# Mutating a nanobody against a GFA family protein

The target, a GFA family protein from Alphaproteobacteria: MKGDLTGSCLCGAVRYTLRDGFRFRPYACHCTDCQTRTGSAFSEHMLFARQDLRIEGELDSGLYNQPSGAVSTIWGCARCKVRIFAESDQRDGFASLRCGTLDRSAEVVPAAHLWVSSKQAWLTLPDGVPALSEQPRT

The starting nanobody, numbered sequentially along its chain: EVQLVESGGGQVETGGSLRLSCQASGSTFSDYDMAWFRQRPGKEREFVATISADDGDTTYGSSVKGRFTISRDNAKSTVYLQMNSLKPEDTAVYYCYAILLSLDSWGQGTQVTVSS

In silico complex, binder last:
Amino acid sequence: MKGDLTGSCLCGAVRYTLRDGFRFRPYACHCTDCQTRTGSAFSEHMLFARQDLRIEGELDSGLYNQPSGAVSTIWGCARCKVRIFAESDQRDGFASLRCGTLDRSAEVVPAAHLWVSSKQAWLTLPDGVPALSEQPRT
Amino acid sequence: EVQLVESGGGQVETGGSLRLSCQASGSTFSDYDMAWFRQRPGKEREFVATISADDGDTTYGSSVKGRFTISRDNAKSTVYLQMNSLKPEDTAVYYCYAILLSLDSWGQGTQVTVSS
């Protein structure tokens, strides 16, 4: 997806613009933590440079300790609690967008599926798109 | 995962040109999105340019657009940054960056100094 992107929480109290700049291709994560966080089969993420995000409205935060030892700060709308983005203390300068909050969310196409070892069995993934049992290994 | 080594930095006068190279080693270089970032003295690391793995599409930071060109050669596992019309404010350590999904890697950086 190119150009400036816009999005919001569900209630409209938080709105954002993401400047065109450094972005990665979106991916879907099927891990059980993502299932719990979303109440859904998977979550969609897009990594971006934090400096490109301009956001208005009151945010609230929570902490999440990853199994790796990294600490994520989860940012969401203070009113409706919809998550907008997360930051990790092990990837300074970047953030991960919850792609469902984009105004153009219908254009999101995951370039890969991670943690398919815990993918809900009823899901059939697209042919030709990488599916990893966990995440890329070092 | 991929390991990155930058080269081609150095000192150049205002208006000059430099070409940075970033040699990758490891598997699957052609699958990685590649980027250049820089850190100017006293500033946070900032985005310079990126080139997509899938279609070679490029995006540039506003301060370098029109002057810098990113390119890649998958056969040589190398990404380049051609820097033209250099200005003193381009003085920075330039970092190569590679990412595939959640897996990323930084180079050690190469110094570029633009004298007035």

Every structure here is a model, and every effect on binding comes from computation, not from measurement.

## Step 1: L103I

With L103I in CDR3, the nanobody is expected to be a much stronger binder. Leucine rests against the target's P136, while isoleucine keeps that contact and also reaches R137 and T138. Branching closer to the backbone may suit this end of the target chain. In CDR2, the binder's S52 also gains a hydrogen bond to target R25. This variant becomes the parent, the design that the next mutations build on.

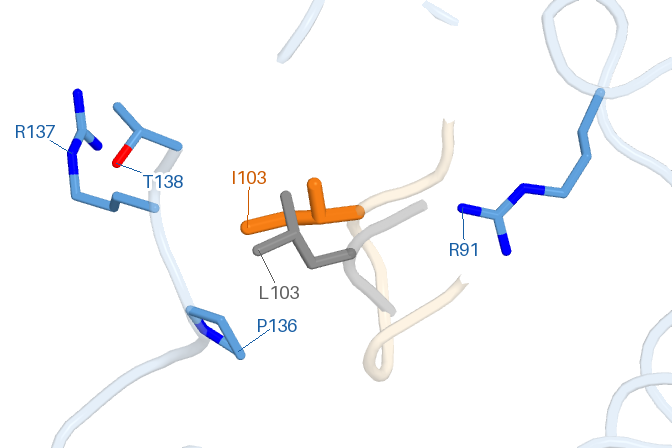
L103I beside target P136, R137 and T138, with the old side chain in gray, the new one in orange and target residues in blue. Here and below, any dashes link polar atoms that lie close in one sampled model; the text follows the consensus of the predictions, so the two can differ.

## Step 2: D33T and L101R

This pair is predicted to be very harmful. In the parent, D33 in CDR1 lies against target F24 and forms a salt bridge with R25, while L101 in CDR3 meets target F24, A112 and P136. The variant has no reliable binding mode to inspect. Removing an acid and putting a positive charge on a greasy patch could each be costly. The parent stays.

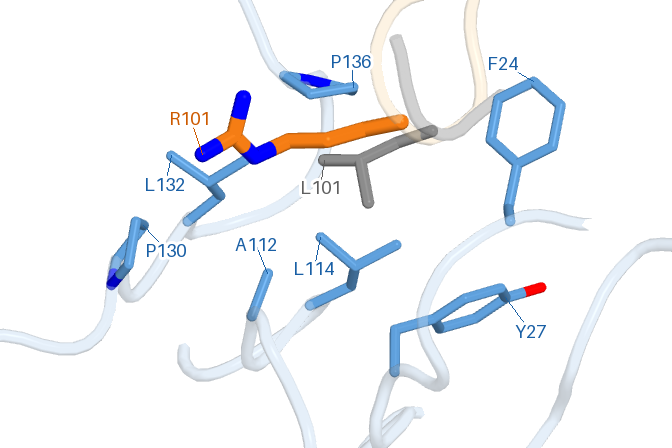
L101R with target F24, Y27, A112, L114 and P136.

## Step 3: T50I and Y97H

The variant comes out far behind in the prediction and is dropped. The parent's T50 in CDR2 only grazes target F22, whereas Y97 in CDR3 sits against both F22 and F94. The mutant cannot be placed with confidence. A smaller, more polar histidine may be a poor partner for those phenylalanines, though T50I could share the blame.

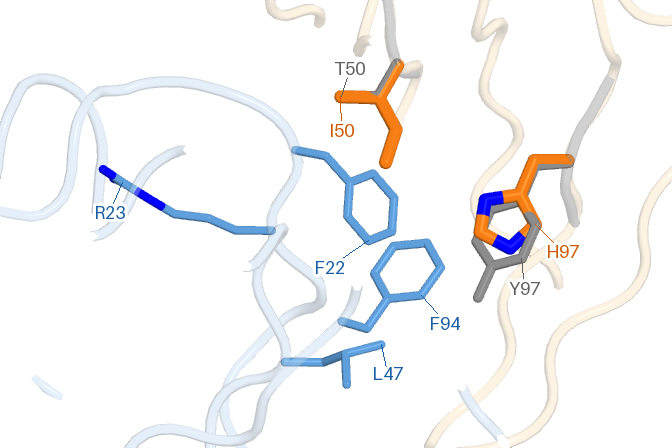
T50I and Y97H, laid onto the earlier design's pose, near target F22, L47 and F94.

## Step 4: D33Y and L101A

These mutations are expected to make a much weaker binder, so the parent is kept. Tyrosine cannot reproduce D33's salt bridge to target R25, and alanine has little of the surface that L101 offers to F24, A112 and P136. Either loss is a plausible cause, but the modelled complex is too uncertain to show new contacts.

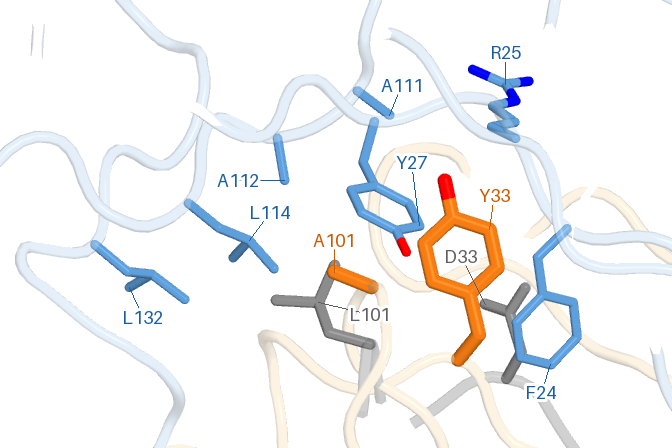
L101A and D33Y among target F24, R25, Y27, A112 and L114.

## Step 5: A35F and T59N

Together, A35F and T59N are predicted to be very harmful and are discarded. The parent's A35 in CDR1 touches target F22, and T59 in CDR2 touches G21. No dependable pose emerges for the variant. One possibility is that a phenylalanine at 35 takes up room that the target's F22 needs.

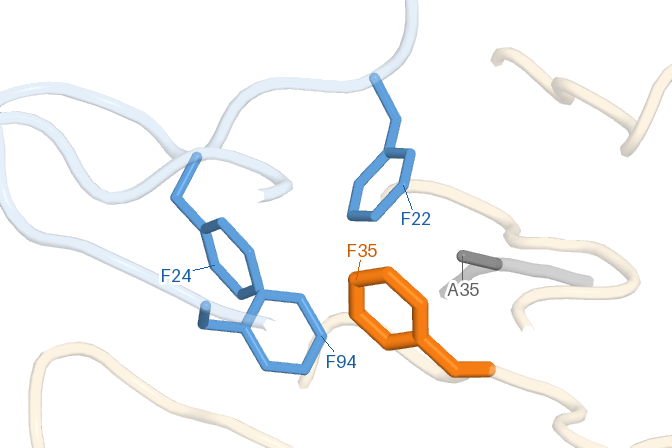
A35F next to target F22, F24 and F94.

## Step 6: L100N and S102Y

This CDR3 pair comes out ahead in the prediction. S102 had a backbone hydrogen bond to target R91, and tyrosine instead lays its ring against L132 and P136, a reasonable match for those nonpolar side chains. Position 100 stays peripheral: leucine brushes target F24 and P136, asparagine only F24.

Meanwhile the binder's L101 trades target P136 for P130, and S52 and D54 lose their contacts with target R25. The tyrosine looks the likelier contributor, but it is not tested alone. Both mutations enter the parent.

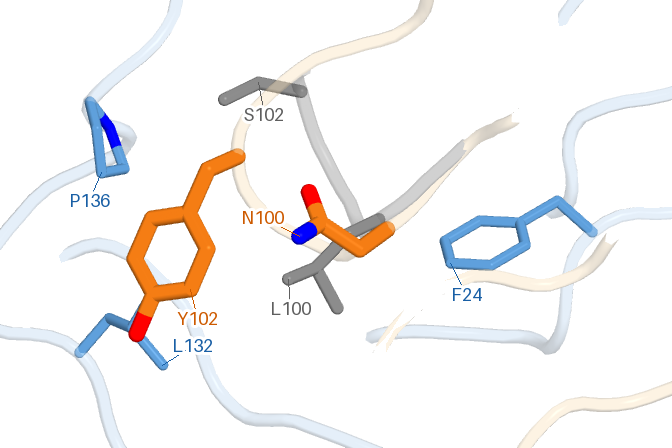
S102Y and L100N with target F24, L132 and P136, the old binder laid onto the new pose.

## Step 7: L101F and I103F

The double mutant is expected to be a stronger binder and becomes the parent. L101 touches target F24, A112 and P130. Phenylalanine gives up P130 but spreads across F24, R25, Y27, A111 and A112, suggesting that this largely hydrophobic patch has room for an aromatic ring. The binder's D54 also returns to target R25.

By now I103 only skims target R137, and F103 makes no consistent contact. The contacts point to F101, although the two effects are not separated.

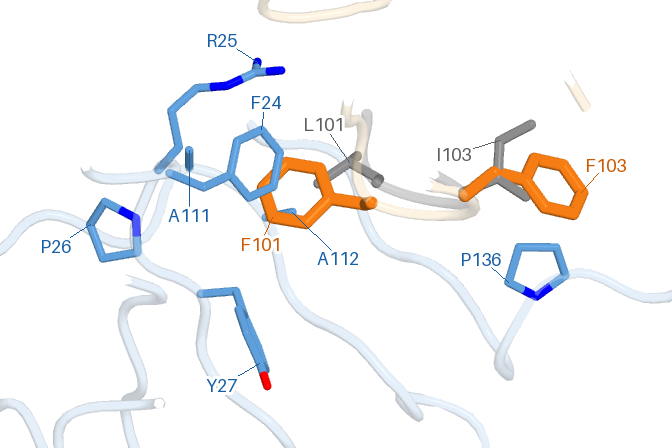
L101F and I103F with target F24, R25, Y27, A111, A112 and P136.

## Step 8: I99T and Y102M

These CDR3 changes are predicted to be harmful, and neither is kept. Threonine still meets target F24, as I99 does, and methionine retains Y102's partners, L132 and P136. The contacts therefore leave the drop unexplained, though a smaller, more polar residue at 99 may cover F24 less well.

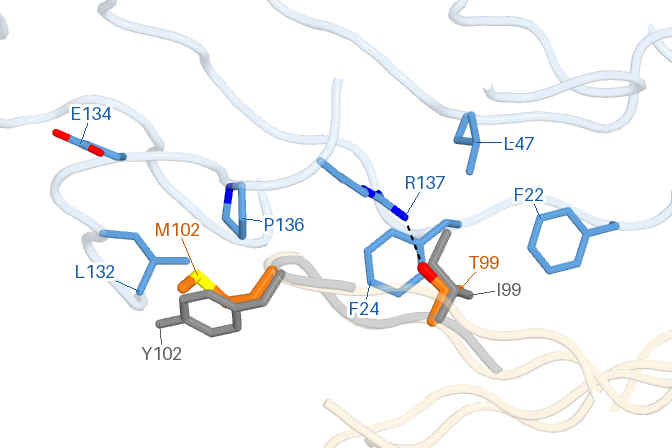
I99T and Y102M with target F22, F24, L132 and P136.

## Step 9: T59I and Y97R

Here the prediction puts the variant far behind the parent, which stays. Isoleucine at 59 touches target G21 just as threonine does. Arginine at 97 keeps target F94 but loses F22, and the binder's framework W106 loses F94. This suggests that a flexible, charged side chain disturbs the aromatic cluster around Y97.

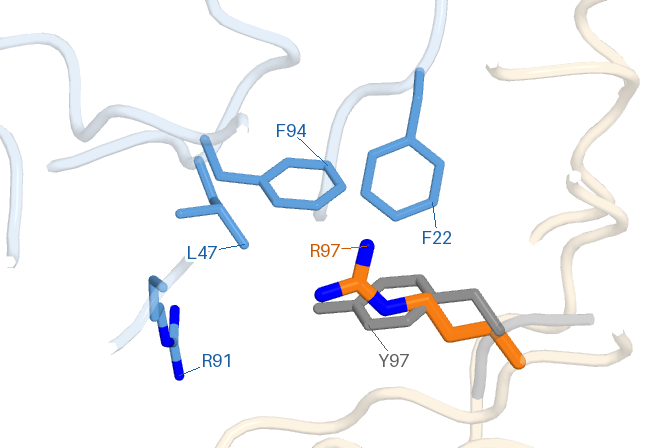
Y97R near target F22, L47, R91 and F94.

## Step 10: A35K

On its own, A35K is expected to give a much weaker binder and is rejected. Alanine's contact with target F22 gives way to a hydrogen bond from lysine to the backbone of G21, and the nanobody shifts on the target.

Binder D31 and N100 gain backbone hydrogen bonds with target R25, and D33 settles against it. However, D33 loses target F24, while framework F37 and F47 lose target F94 and G21, respectively. The new polar contacts apparently cannot repay the lost packing. Together with A35F, this suggests that position 35 has little spare room.

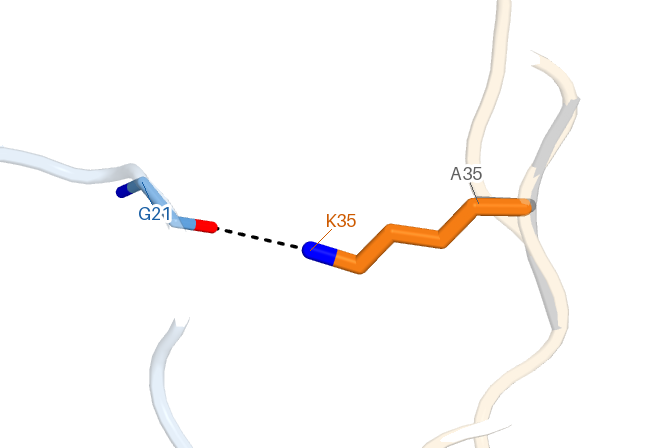
A35K and target G21, with the old binder laid onto the new pose.

## Step 11: D33L and T59R

The pair comes out behind in the prediction and is not carried forward. Leucine at 33 keeps target F24 but forfeits the salt bridge to R25, and the binder's D54 loses its packing against R25 too.

Where T59 simply touches target G21, arginine hydrogen bonds to that backbone and forms a salt bridge with D20, but it also approaches the positively charged R23. Binder T50 gains contact with target F22. The weakened hold on R25 and the charge repulsion may outweigh these additions.

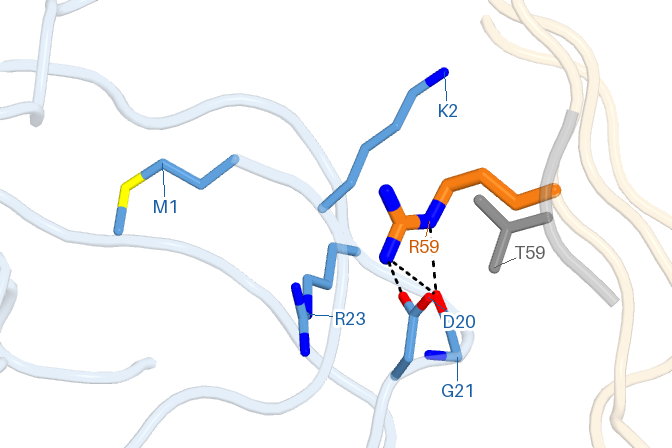
T59R near target D20, G21 and R23.

## Step 12: D54Y and N100V

A weaker binder is expected from D54Y with N100V, so the parent stands. Tyrosine at 54 in CDR2 still lies against target R25 but cannot keep the aspartate's salt bridge. Valine at 100, like asparagine, hardly meets target F24.

CDR3 also rearranges its contacts. F101 and Y102 gain backbone hydrogen bonds to target R91, F101 leaves R25 and A111, and Y102 swaps L132 for L114. The lost charge pair is a plausible cause, though these changes may matter too.

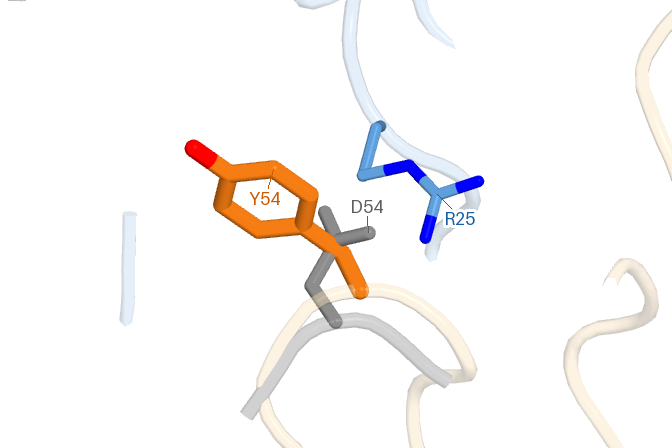
D54Y beside target R25.

## Step 13: D33E and F101L

This combination is predicted to be harmful and is set aside. Glutamate preserves both of D33's interactions, with target F24 and R25. Leucine at 101 keeps target F24 and A112 and regains P130, but gives up R25, Y27 and A111. Binder D54 also loses its packing on target R25, while T59 gains D20. The result fits a preference for phenylalanine at 101, although the longer acid at 33 may carry its own cost.

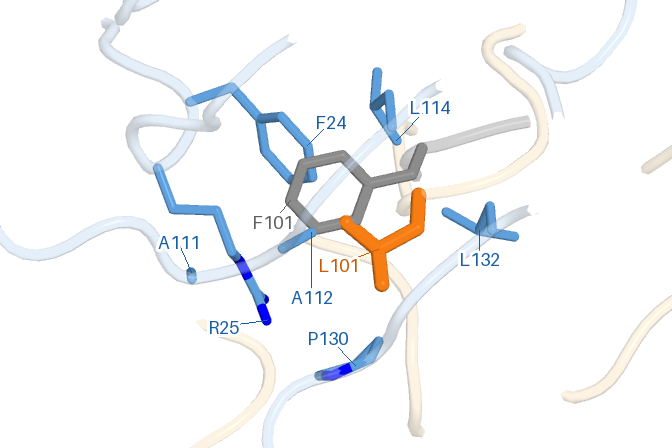
F101L among target F24, R25, A111, A112 and P130.

## Step 14: Y102V

Y102V is predicted to be harmless, coming out about level with the parent. Valine holds on to target P136 but not L132, and the binder's D104 gains a salt bridge with target R137. Either the L132 contact is dispensable or the new charge pair makes up for it. With no clear gain, the parent keeps its tyrosine.

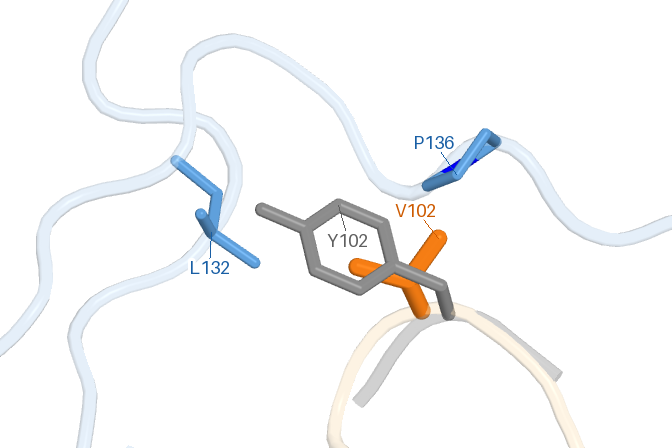
Y102V with target L132 and P136.

## Step 15: Y97F and N100L

The variant falls far behind in the prediction and is not adopted. Without the hydroxyl, the ring at 97 keeps target F94 but exchanges F22 for F24. Position 100 remains marginal, brushing target R25 instead of F24.

Binder T50 picks up target F22, F101 loses R25, and Y102 moves from L132 to L114 while gaining a backbone hydrogen bond to R91. Leucine at 100 was present in earlier parents, which casts suspicion on Y97F, but the contacts do not readily explain so large a drop.

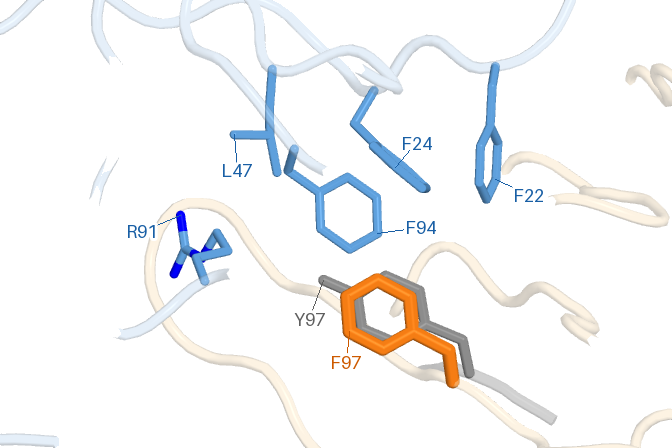
Y97F near target F22, F24 and F94.

## The final design

The best design is the one from step 7: EVQLVESGGGQVETGGSLRLSCQASGSTFSDYDMAWFRQRPGKEREFVATISADDGDTTYGSSVKGRFTISRDNAKSTVYLQMNSLKPEDTAVYYCYAINFYFDSWGQGTQVTVSS

It differs from the start by L100N, L101F, S102Y and L103F, the last by way of isoleucine. Its modelled interface is confident, and it is expected to be a much stronger binder than the starting nanobody.

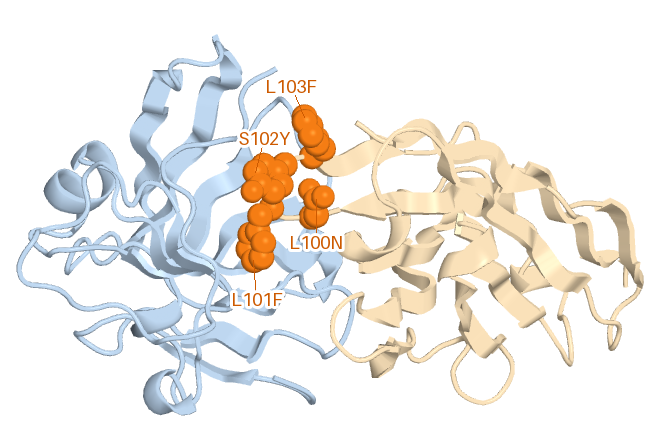
The final complex, with the target in pale blue, the binder in pale orange and the side chains that differ from the start as orange spheres.

## What this target wants from a binder

The predictions favor hydrophobic cover for the target's F22, F24 and F94. Binder A35, F37, F47 and Y97 surround F22, with F37, Y97 and W106 also meeting F94, while I99 and F101 lie against F24. Position 35 appears to need a small residue. Tyrosine looks safest at 97, although its replacements were all tested alongside other mutations.

In CDR3, the models favor phenylalanine at 101, reaching target Y27, A111 and A112. Position 102 accepts tyrosine or valine against target P136. Positions 100 and 103 contribute little direct contact in the final model, despite the early predicted gain from L103I.

Around this core, the favored design pairs acids with the target's basic residues: D33 and D54 with R25, D57 with K2, and D104 with R91. Binder T58 adds a backbone hydrogen bond to target K2, and T59 rests on G21.

The predictions argue against bulk at 35, positive charge in the hydrophobic core, smaller side chains at 101 and removing the acids that face target R25. Extra polar contacts are not expected to help when they come at the cost of that core's packing.